# Fitting a minibinder to a helical patch on NADH dehydrogenase

A protein surface made of small side chains, aromatic rings and scattered charges poses an awkward problem. A binder has to cover the greasy parts closely while leaving the polar groups with partners or access to water. The site here, on an NADH dehydrogenase from Euzebya (possibly a single domain of it), was such a surface, and the binder was a 66-residue helical miniprotein.

Target sequence: MFRRRDPKTDVIRRLPAFADQSTRRVADASKVLDLVTVEAGHTLLTQGDLGHEFYLVVEGRARVERDGQVIAHISDGAVIGEMALVGAGRRNATVVAETEMVLATSTRPYFAGLVAEFPGFGRQVRQASEARTAVPA

Starting binder: MDKFDDYLMLAQIEFLKMKGIDTSFFEKQYKKFRKSNDPKEKQRIFDIMLKRFKKEYRKWKKKQNQ

Computed backbone of the complex, before any changes:
């Protein structure tokens, strides 16, 4: 409380996976995450590209496209880049910002540390990945 | 479906390599995971790797504070 707050830590705490964690633990998570702001229309991921980044949506909306078709919309609390997290390193969808977005981002090696320290984060990413890859017949 | 588990184990190995930490245990376990068709064996391997990775990750974090 008496310490100067880190603005990045405050933003990252808005994510569901970190909302109920102590300030110290959220500060630890913020050491491996960077904040990025992108404008509406910005392409975050392109289908077929190699990539190791993942994004956590702090605020904003995006559309997910596969083979030229919109297959999903995502917003606050979502995970972007599950293709790089669950695939052979190639993006299986394109993700385009529909609004200005505030995102936390990192790379695959640091994903392991986040899951190790925050089991709720791991569950969130697993759920997001399964929702996008499971298409009922 | 174990795609998330598979990816997480690869991420663990990448982290250890990036930090210069020995990966031989993890690589051996991951090979066993990939060859297994027994879900209970796969779960056991995943759990062992995660437990060991937590120890290595905590050691790495302590070094960052020194």
């Amino acid at each position: 409380m008496f310490r100067r707050r880190d603005p990045k830590t405050d933003v990252i705490r808005r994510l569901p996976a970190f909302a109920d964690q102590s300030t110290r633990r959220v500060a630890d998570a913020s050491k491996v995450l960077d904040l990025v702001t992108v404008e509406a229309g910005h392409t975050l991921l392109t289908q077929g590209d190699l990539g190791h980044e993942f994004y956590l949506v702090v605020e904003g909306r995006a559309r997910v496209e596969r083979d030229g078709q919109v297959i999903a919309h995502i917003s606050d609390g979502a995970v972007i880049g599950e293709m790089a997290l669950v695939g052979a390193g190639r993006r299986n969808a394109t993700v385009v910002a529909e609004t200005e977005m505030v995102l936390a981002t990192s790379t695959r090696p640091y994903f392991a540390g986040l899951v190790a320290e925050f089991p709720g984060f791991g569950r969130q990413v697993r759920q997001a990945s399964e929702a996008r890859t499971a298409v009922p017949a | 479906m174990d795609k998330f588990d598979d990816y997480l184990m690869l991420a663990q190995i990448e982290f250890l390599k990036m930090k210069g930490i020995d990966t031989s245990f993890f690589e051996k376990q991951y090979k066993k995971f990939r060859k297994s068709n027994d879900p209970k064996e796969k779960q056991r391997i995943f759990d062992i790797m995660l437990k060991r990775f937590k120890k290595e990750y905590r050691k790495w974090k302590k070094k960052q504070n020194q």

Every structure and outcome here came from computation, and none was measured. A script chose the swaps, all in the binder, and each candidate was compared with its parent, the best design up to that point.

## The contact faces of helices 1 and 3

The first candidate, p.Phe4Tyr, changed a helix 1 ring that lay against the target's Phe111, Gly122, Val125 and Arg126. Relative to the parent, it was predicted to be an equivalent binder. Tyrosine kept those contacts and added a hydrogen bond to the Gly122 backbone. That bond may only have repaid the cost of taking a hydroxyl out of water.

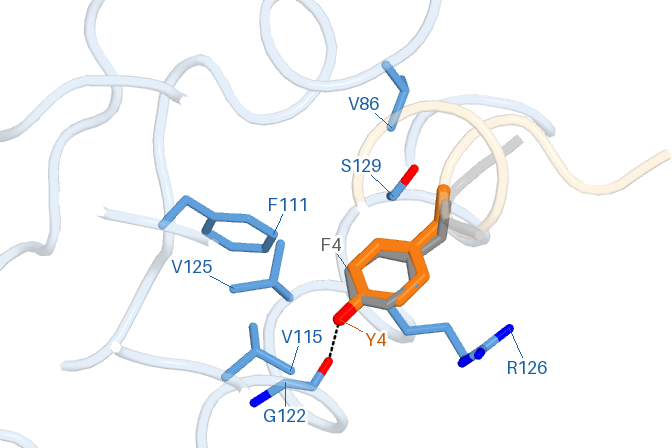
The p.Phe4Tyr swap near Phe111, Gly122, Val125 and Arg126, with the old side chain gray, the new one orange and target residues blue. Each close-up shows one of several predicted models, with close polar atoms joined by dashes; only those that persist from model to model count as bonds in the text.

The same chemical change came next in p.Phe15Tyr, where the old ring rested on the target's Pro109 and Tyr110. In this variant, predicted recognition of the target was poorer. The ring kept Pro109 but lost Tyr110, as did the binder's Lys19, while its Tyr57 picked up Ala116. This patch seemed to suit a wholly nonpolar ring.

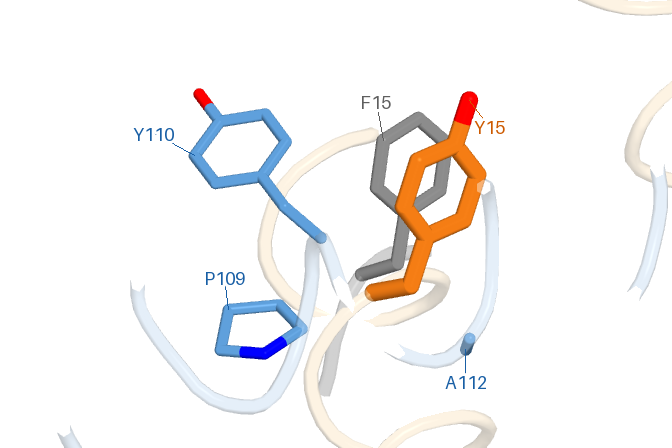
The p.Phe15Tyr swap beside the target's Pro109, Tyr110 and Ala112.

One candidate combined p.Phe4Tyr, p.Leu8Lys, p.Ala11Ser and p.Glu14Leu. On the target, Leu8 had covered Ala112 and Val115, Ala11 had touched Arg108, and Glu14 had paired with Arg108 beside Pro109. The binder was now expected to bind far less readily, and no reliable pose emerged. A lysine on a greasy patch and a missing salt bridge were plausible causes, though neither was isolated.

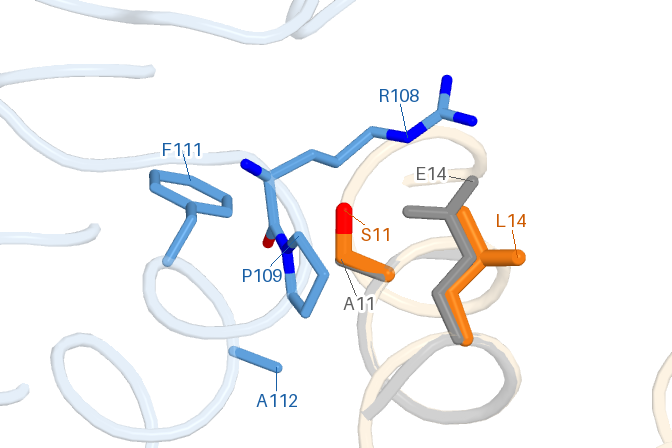
The p.Glu14Leu and p.Ala11Ser swaps laid onto the parent's pose, near Arg108, Pro109, Phe111 and Ala112.

On helix 3, p.Tyr57Met replaced a ring lying across the target's Gly113 and Glu117. With it, the modelled binder held the target far less firmly. Methionine reached only Gly113, although the binder's Phe4 and Tyr7 gained contacts with Val86 and Gly87, respectively. Glycine leaves a flat spot on a helix, which a broad ring probably covered better than a thin, flexible chain.

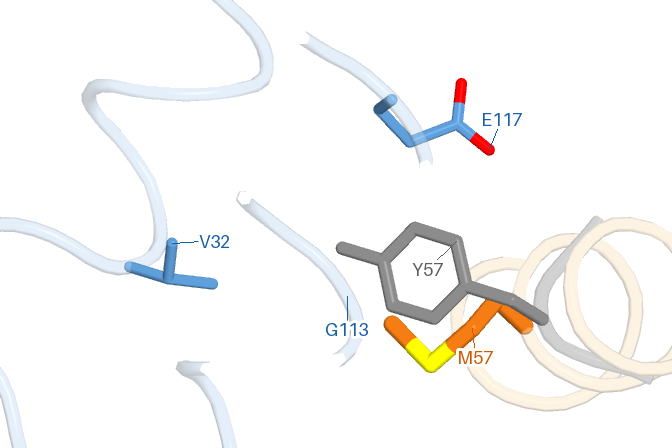
The p.Tyr57Met swap with the target's Val32, Gly113 and Glu117.

The next candidate carried p.Phe4His, p.Gln12Glu, p.Leu50Met and p.Tyr57Gln. Besides the rings at 4 and 57, it changed Gln12 and Leu50, which only grazed the target's Ala112 and Ala116. It was predicted to be a much poorer binder than the parent, with no dependable placement. Making both rings' positions more polar may have weakened the packing, but the blame could not be divided.

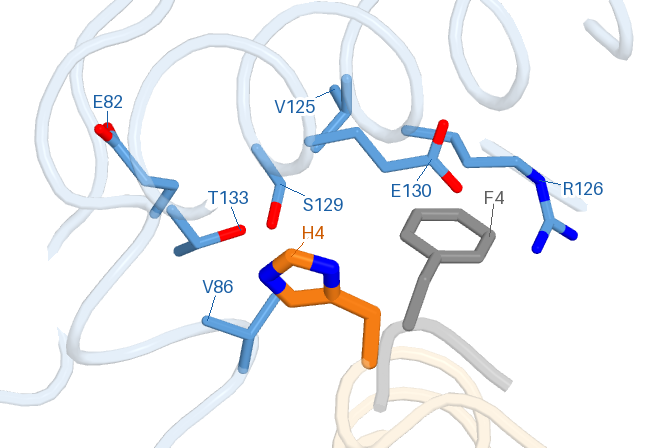
The p.Phe4His swap laid onto the parent's pose, near Val86, Val125, Arg126 and Ser129.

## The two ends of helix 1

The swap p.Lys3Asp reversed the charge of a residue with no steady target contact. Computed recognition was intact. Aspartate just brushed the target's Met83 and Thr133, and the binder's Tyr7 gained a contact with Glu82. The position was probably too exposed for its charge to matter much.

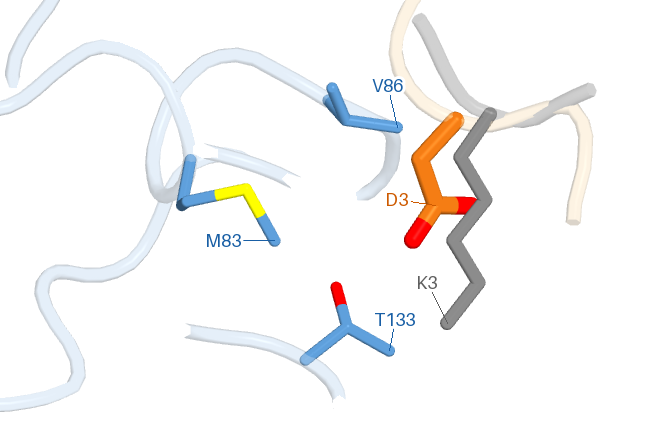
The p.Lys3Asp swap near the target's Met83, Val86 and Thr133.

At the far end, p.Lys19Tyr replaced a lysine that hydrogen-bonded to the target's Tyr110. The binder was expected to bind about as before. The new tyrosine kept a hydrogen bond and also leaned on Tyr110, but extra contact at this edge apparently added little.

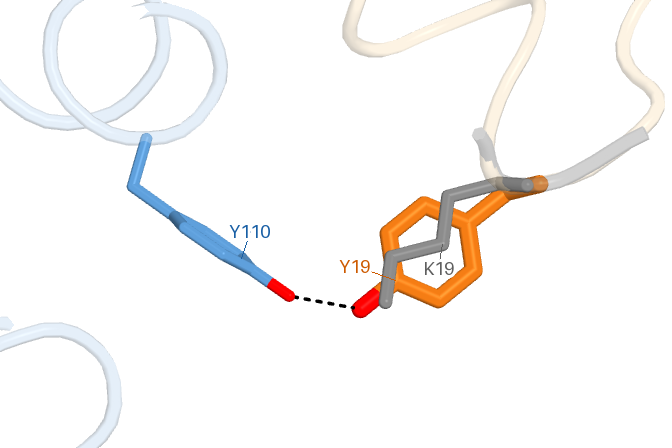
The p.Lys19Tyr swap beside the target's Tyr110.

In p.Asp5Trp, a large ring replaced an aspartate that formed a salt bridge with the target's Arg126. The modelled binder held the target about as firmly. Tryptophan made only glancing contact with the arginine, suggesting that the bridge had contributed little, as often happens when ion pairs compete with water.

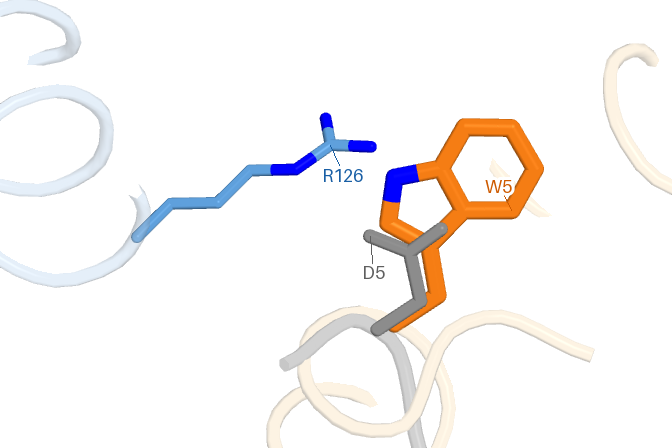
The p.Asp5Trp swap beside the target's Arg126.

## Across the target helix from Arg108 to Glu117

A further candidate joined p.Asp5Glu, p.Gln12Glu, p.Glu14Ala and p.Phe53Val. These altered the partners of the target's Arg126 and Arg108, the light touch on Ala112, and a ring spanning Ala112 and Ala116. Relative to the parent, it was a far poorer binder in the prediction and had no trustworthy pose. The smaller side chains at 14 and 53 could each have left a gap.

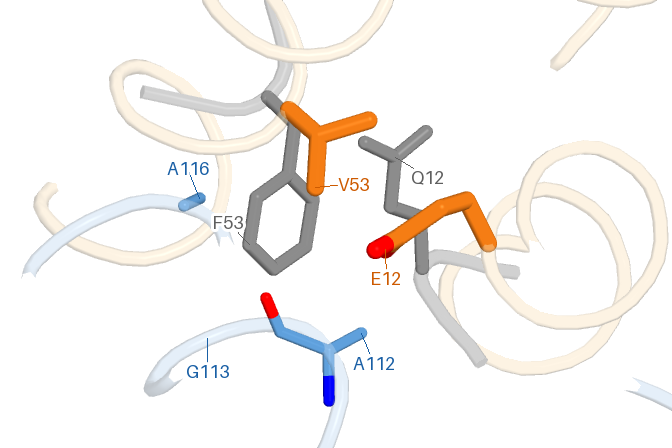
The p.Phe53Val and p.Gln12Glu swaps near the target's Ala112, Gly113 and Ala116.

The swap p.Phe15Arg returned to the ring on the target's Pro109 and Tyr110. Predicted recognition was far poorer, and the binder could not be placed with confidence. Together with the tyrosine result, this suggested a patch that disliked polar groups, and a charge most of all.

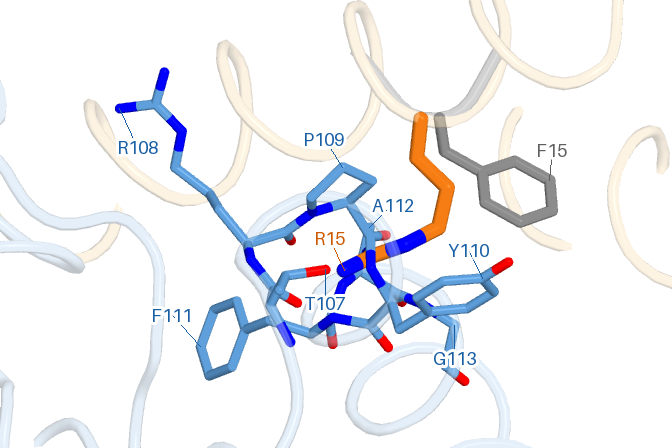
The p.Phe15Arg swap laid onto the parent's pose, near Arg108, Pro109 and Tyr110.

Next came p.Phe4Tyr, p.Lys19Arg, p.Phe53Asn and p.Arg58Lys together. They changed the ring by the target's Val125, the hydrogen bond to Tyr110, the cover over Ala112 and Ala116, and a faint contact with Glu117. The binder was expected to bind much less readily, and its pose was uncertain. Since Tyr4 alone had been neutral, a polar asparagine over the alanines was a reasonable, unproven suspect.

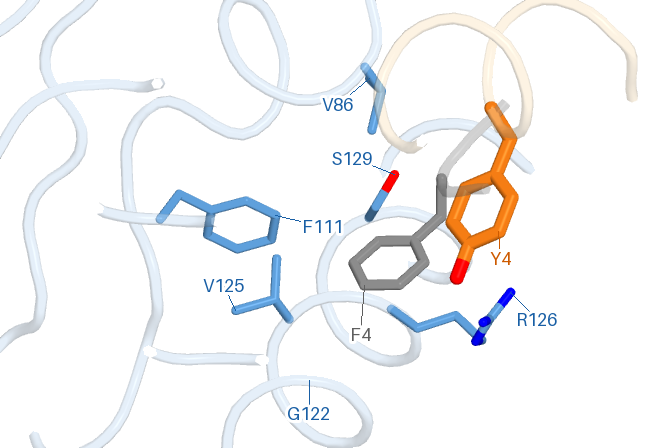
The p.Phe4Tyr swap laid onto the parent's pose, near Phe111, Gly122, Val125 and Arg126.

Another candidate combined p.Gln12Leu, p.Glu14Asp, p.Lys19Met and p.Leu50Val. The old residues had, in that order, skimmed the target's Ala112, paired with Arg108, bonded to Tyr110 and skimmed Ala116. With these swaps, the computed hold was far weaker, and no convincing complex formed. The shorter aspartate might have struggled to reach Arg108, but no single cause was evident.

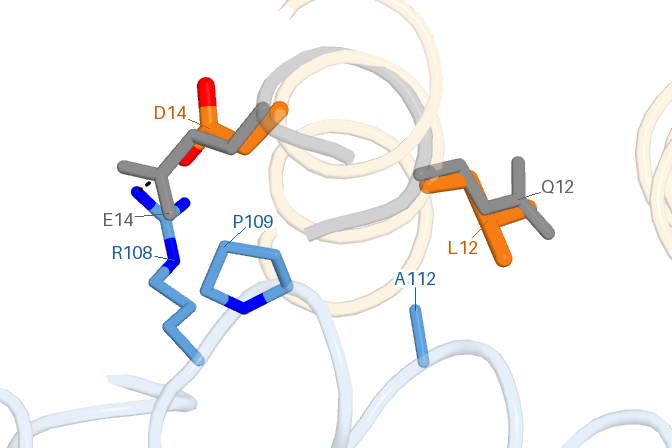
The p.Glu14Asp and p.Gln12Leu swaps near the target's Arg108, Pro109 and Ala112.

The set p.Gln12Asn, p.Glu14His, p.Tyr57Arg and p.Lys61Arg again altered the contacts with the target's Ala112, Arg108 and Gly113. It also changed Lys61, which bridged the target's Asp28 and Glu117. This was predicted to be a far poorer binder than the parent, without a settled pose. Losing the ring at 57 echoed the methionine result, though the other swaps may have contributed.

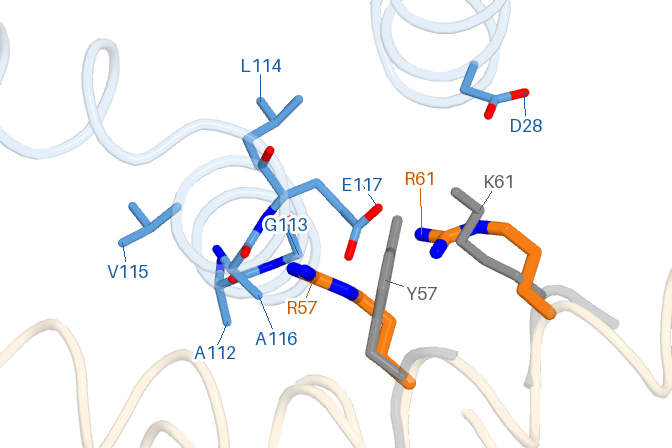
The p.Tyr57Arg and p.Lys61Arg swaps laid onto the parent's pose, near Asp28, Gly113, Ala116 and Glu117.

Then came p.Tyr7Pro, p.Glu14Leu, p.Phe46Tyr and p.Asn65Lys. Tyr7 had rested on the target's Val86 and Glu14 had paired with Arg108, while Phe46 and Asn65 scarcely reached Arg126 and Lys31. Modelled recognition was much poorer, with no reliable arrangement of the chains. Proline lacks a backbone NH and could have disrupted helix 1, among other possible causes.

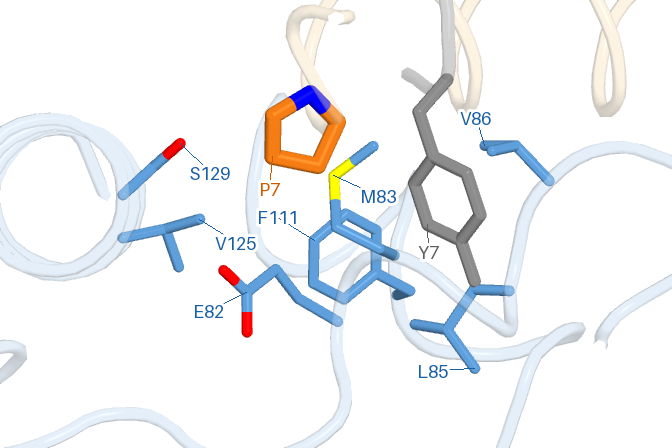
The p.Tyr7Pro swap near the target's Glu82, Leu85, Val86 and Phe111.

On its own, p.Phe53Leu changed the ring over the target's Ala112 and Ala116 to another hydrophobic side chain. The binder was expected to bind far less readily, and no credible pose remained. Greasiness alone was apparently not enough. Alanines offer little relief, so the binder probably needed the ring's reach and breadth, which valine and asparagine also lacked.

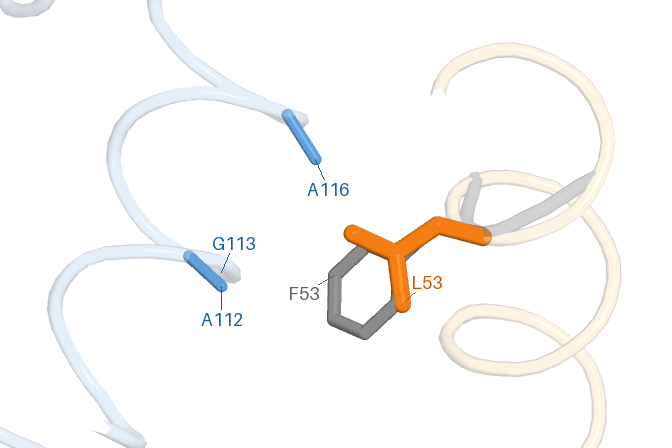
The p.Phe53Leu swap laid onto the parent's pose, near Ala112, Gly113 and Ala116.

## Helix 1 and the neighboring contacts

The lone swap p.Ala11Ser added a hydroxyl to a small residue touching the target's Arg108. With it, the modelled binder held the target more firmly, and this candidate became the parent. Serine hydrogen-bonded to the backbone of Arg108 and Ala112 and nestled against Phe111, probably because it was small enough to bring a polar group right up to the main chain.

Elsewhere, the binder's Lys3 gained Met83, Leu10 gained Arg108, Tyr7 traded Val86 for Glu82, and Lys19 lost its bond to Tyr110. The same serine had appeared in an earlier combination, where its companions evidently masked any benefit.

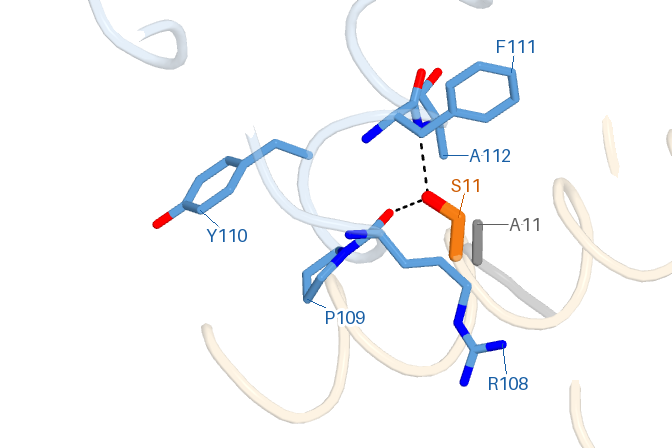
The p.Ala11Ser swap beside the target's Arg108, Pro109, Phe111 and Ala112.

On that parent came p.Asp2Asn, p.Lys3Pro, p.Met18Leu and p.Gln43Glu. Asp2 and Gln43 had no steady target contacts, while Lys3 touched the target's Met83 and Met18 lay on Pro109 and Tyr110. Relative to the parent, this was predicted to be a better binder, and all four swaps were carried forward.

Asn2 hydrogen-bonded to the target's Ser129, Pro3 sat against Met83 and Thr133, Leu18 kept only Tyr110, and Glu43 formed a salt bridge with Arg126. The binder's Tyr7 also bonded to the His52 backbone and Tyr57 reached Ala116, while Glu14 lost its packing against Arg108 but kept the salt bridge. Proline fits comfortably at the start of a helix, and the new polar contacts may have helped, but no swap could be credited individually.

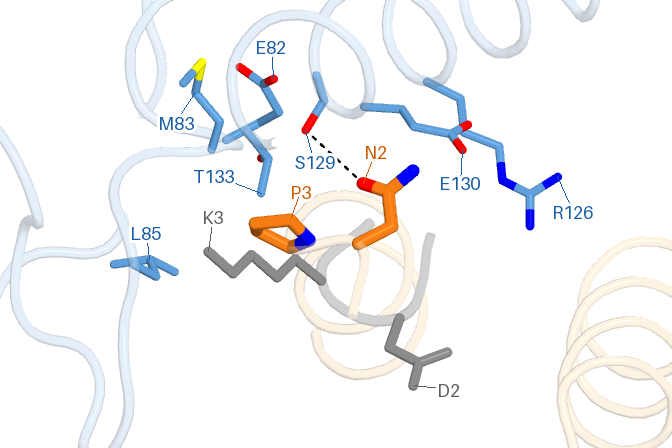
The p.Lys3Pro and p.Asp2Asn swaps near the target's Met83, Ser129 and Thr133.

Another candidate brought p.Leu10Ile, p.Ser11Asp, p.Gln12Leu and p.Arg58Lys. In the parent, Leu10 lay on the target's Arg108, Ser11 sat within bonding reach of the backbone of Arg108, Pro109, Phe111 and Ala112, Gln12 touched Ala112, and Arg58 had no steady partner. Predicted recognition was far poorer, with no dependable pose. Aspartate is larger than serine and cannot normally donate a hydrogen bond to a carbonyl, making it a likely, though not isolated, culprit.

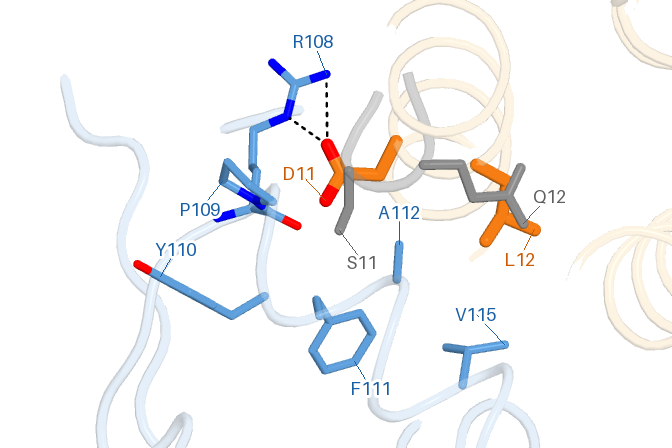
The p.Ser11Asp and p.Gln12Leu swaps near the target's Arg108, Pro109, Phe111 and Ala112.

## What this surface asks of a binder

The best design overall carried p.Asp2Asn, p.Lys3Pro, p.Ala11Ser, p.Met18Leu and p.Gln43Glu. It was predicted to bind better than the start, with a confidently modelled interface.

Final binder: MNPFDDYLMLSQIEFLKLKGIDTSFFEKQYKKFRKSNDPKEKERIFDIMLKRFKKEYRKWKKKQNQ

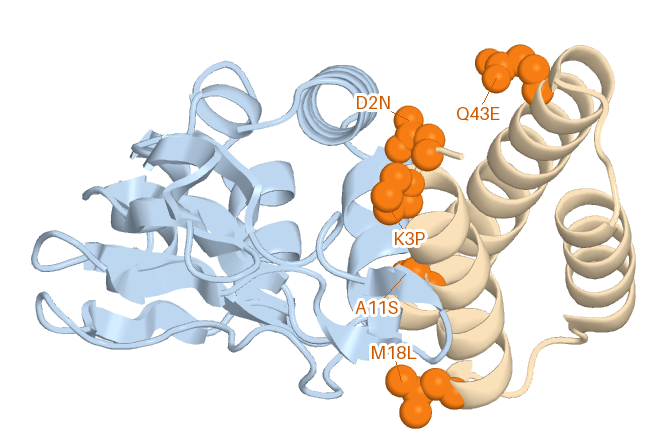
The whole final complex, with the target pale blue, the binder pale orange and the side chains that differ from the start as orange spheres.

The predictions favored broad rings over the target's shallow helical face: Phe15 on Pro109 and Tyr110, Phe53 over Ala112 and Ala116, and Tyr57 across Gly113. Position 4 accepted phenylalanine or tyrosine beside Val125. Between them, position 11 favored a small hydroxyl that could reach the target's backbone.

The best design also kept the binder's Tyr7 and Leu8 against the target's Phe111, and matched charges with Glu14 at Arg108, Glu43 at Arg126, and Lys61 at Asp28 and Glu117. None of these was tested alone. Binder positions 3, 5 and 19 each tolerated a substantial change.

The predictions argued most clearly against replacing the rings at 53 and 57 with slimmer chains, or adding polarity at 15. Less certainly, they discouraged a charge at 8 or 11, a proline at 7, and giving up the glutamate at 14.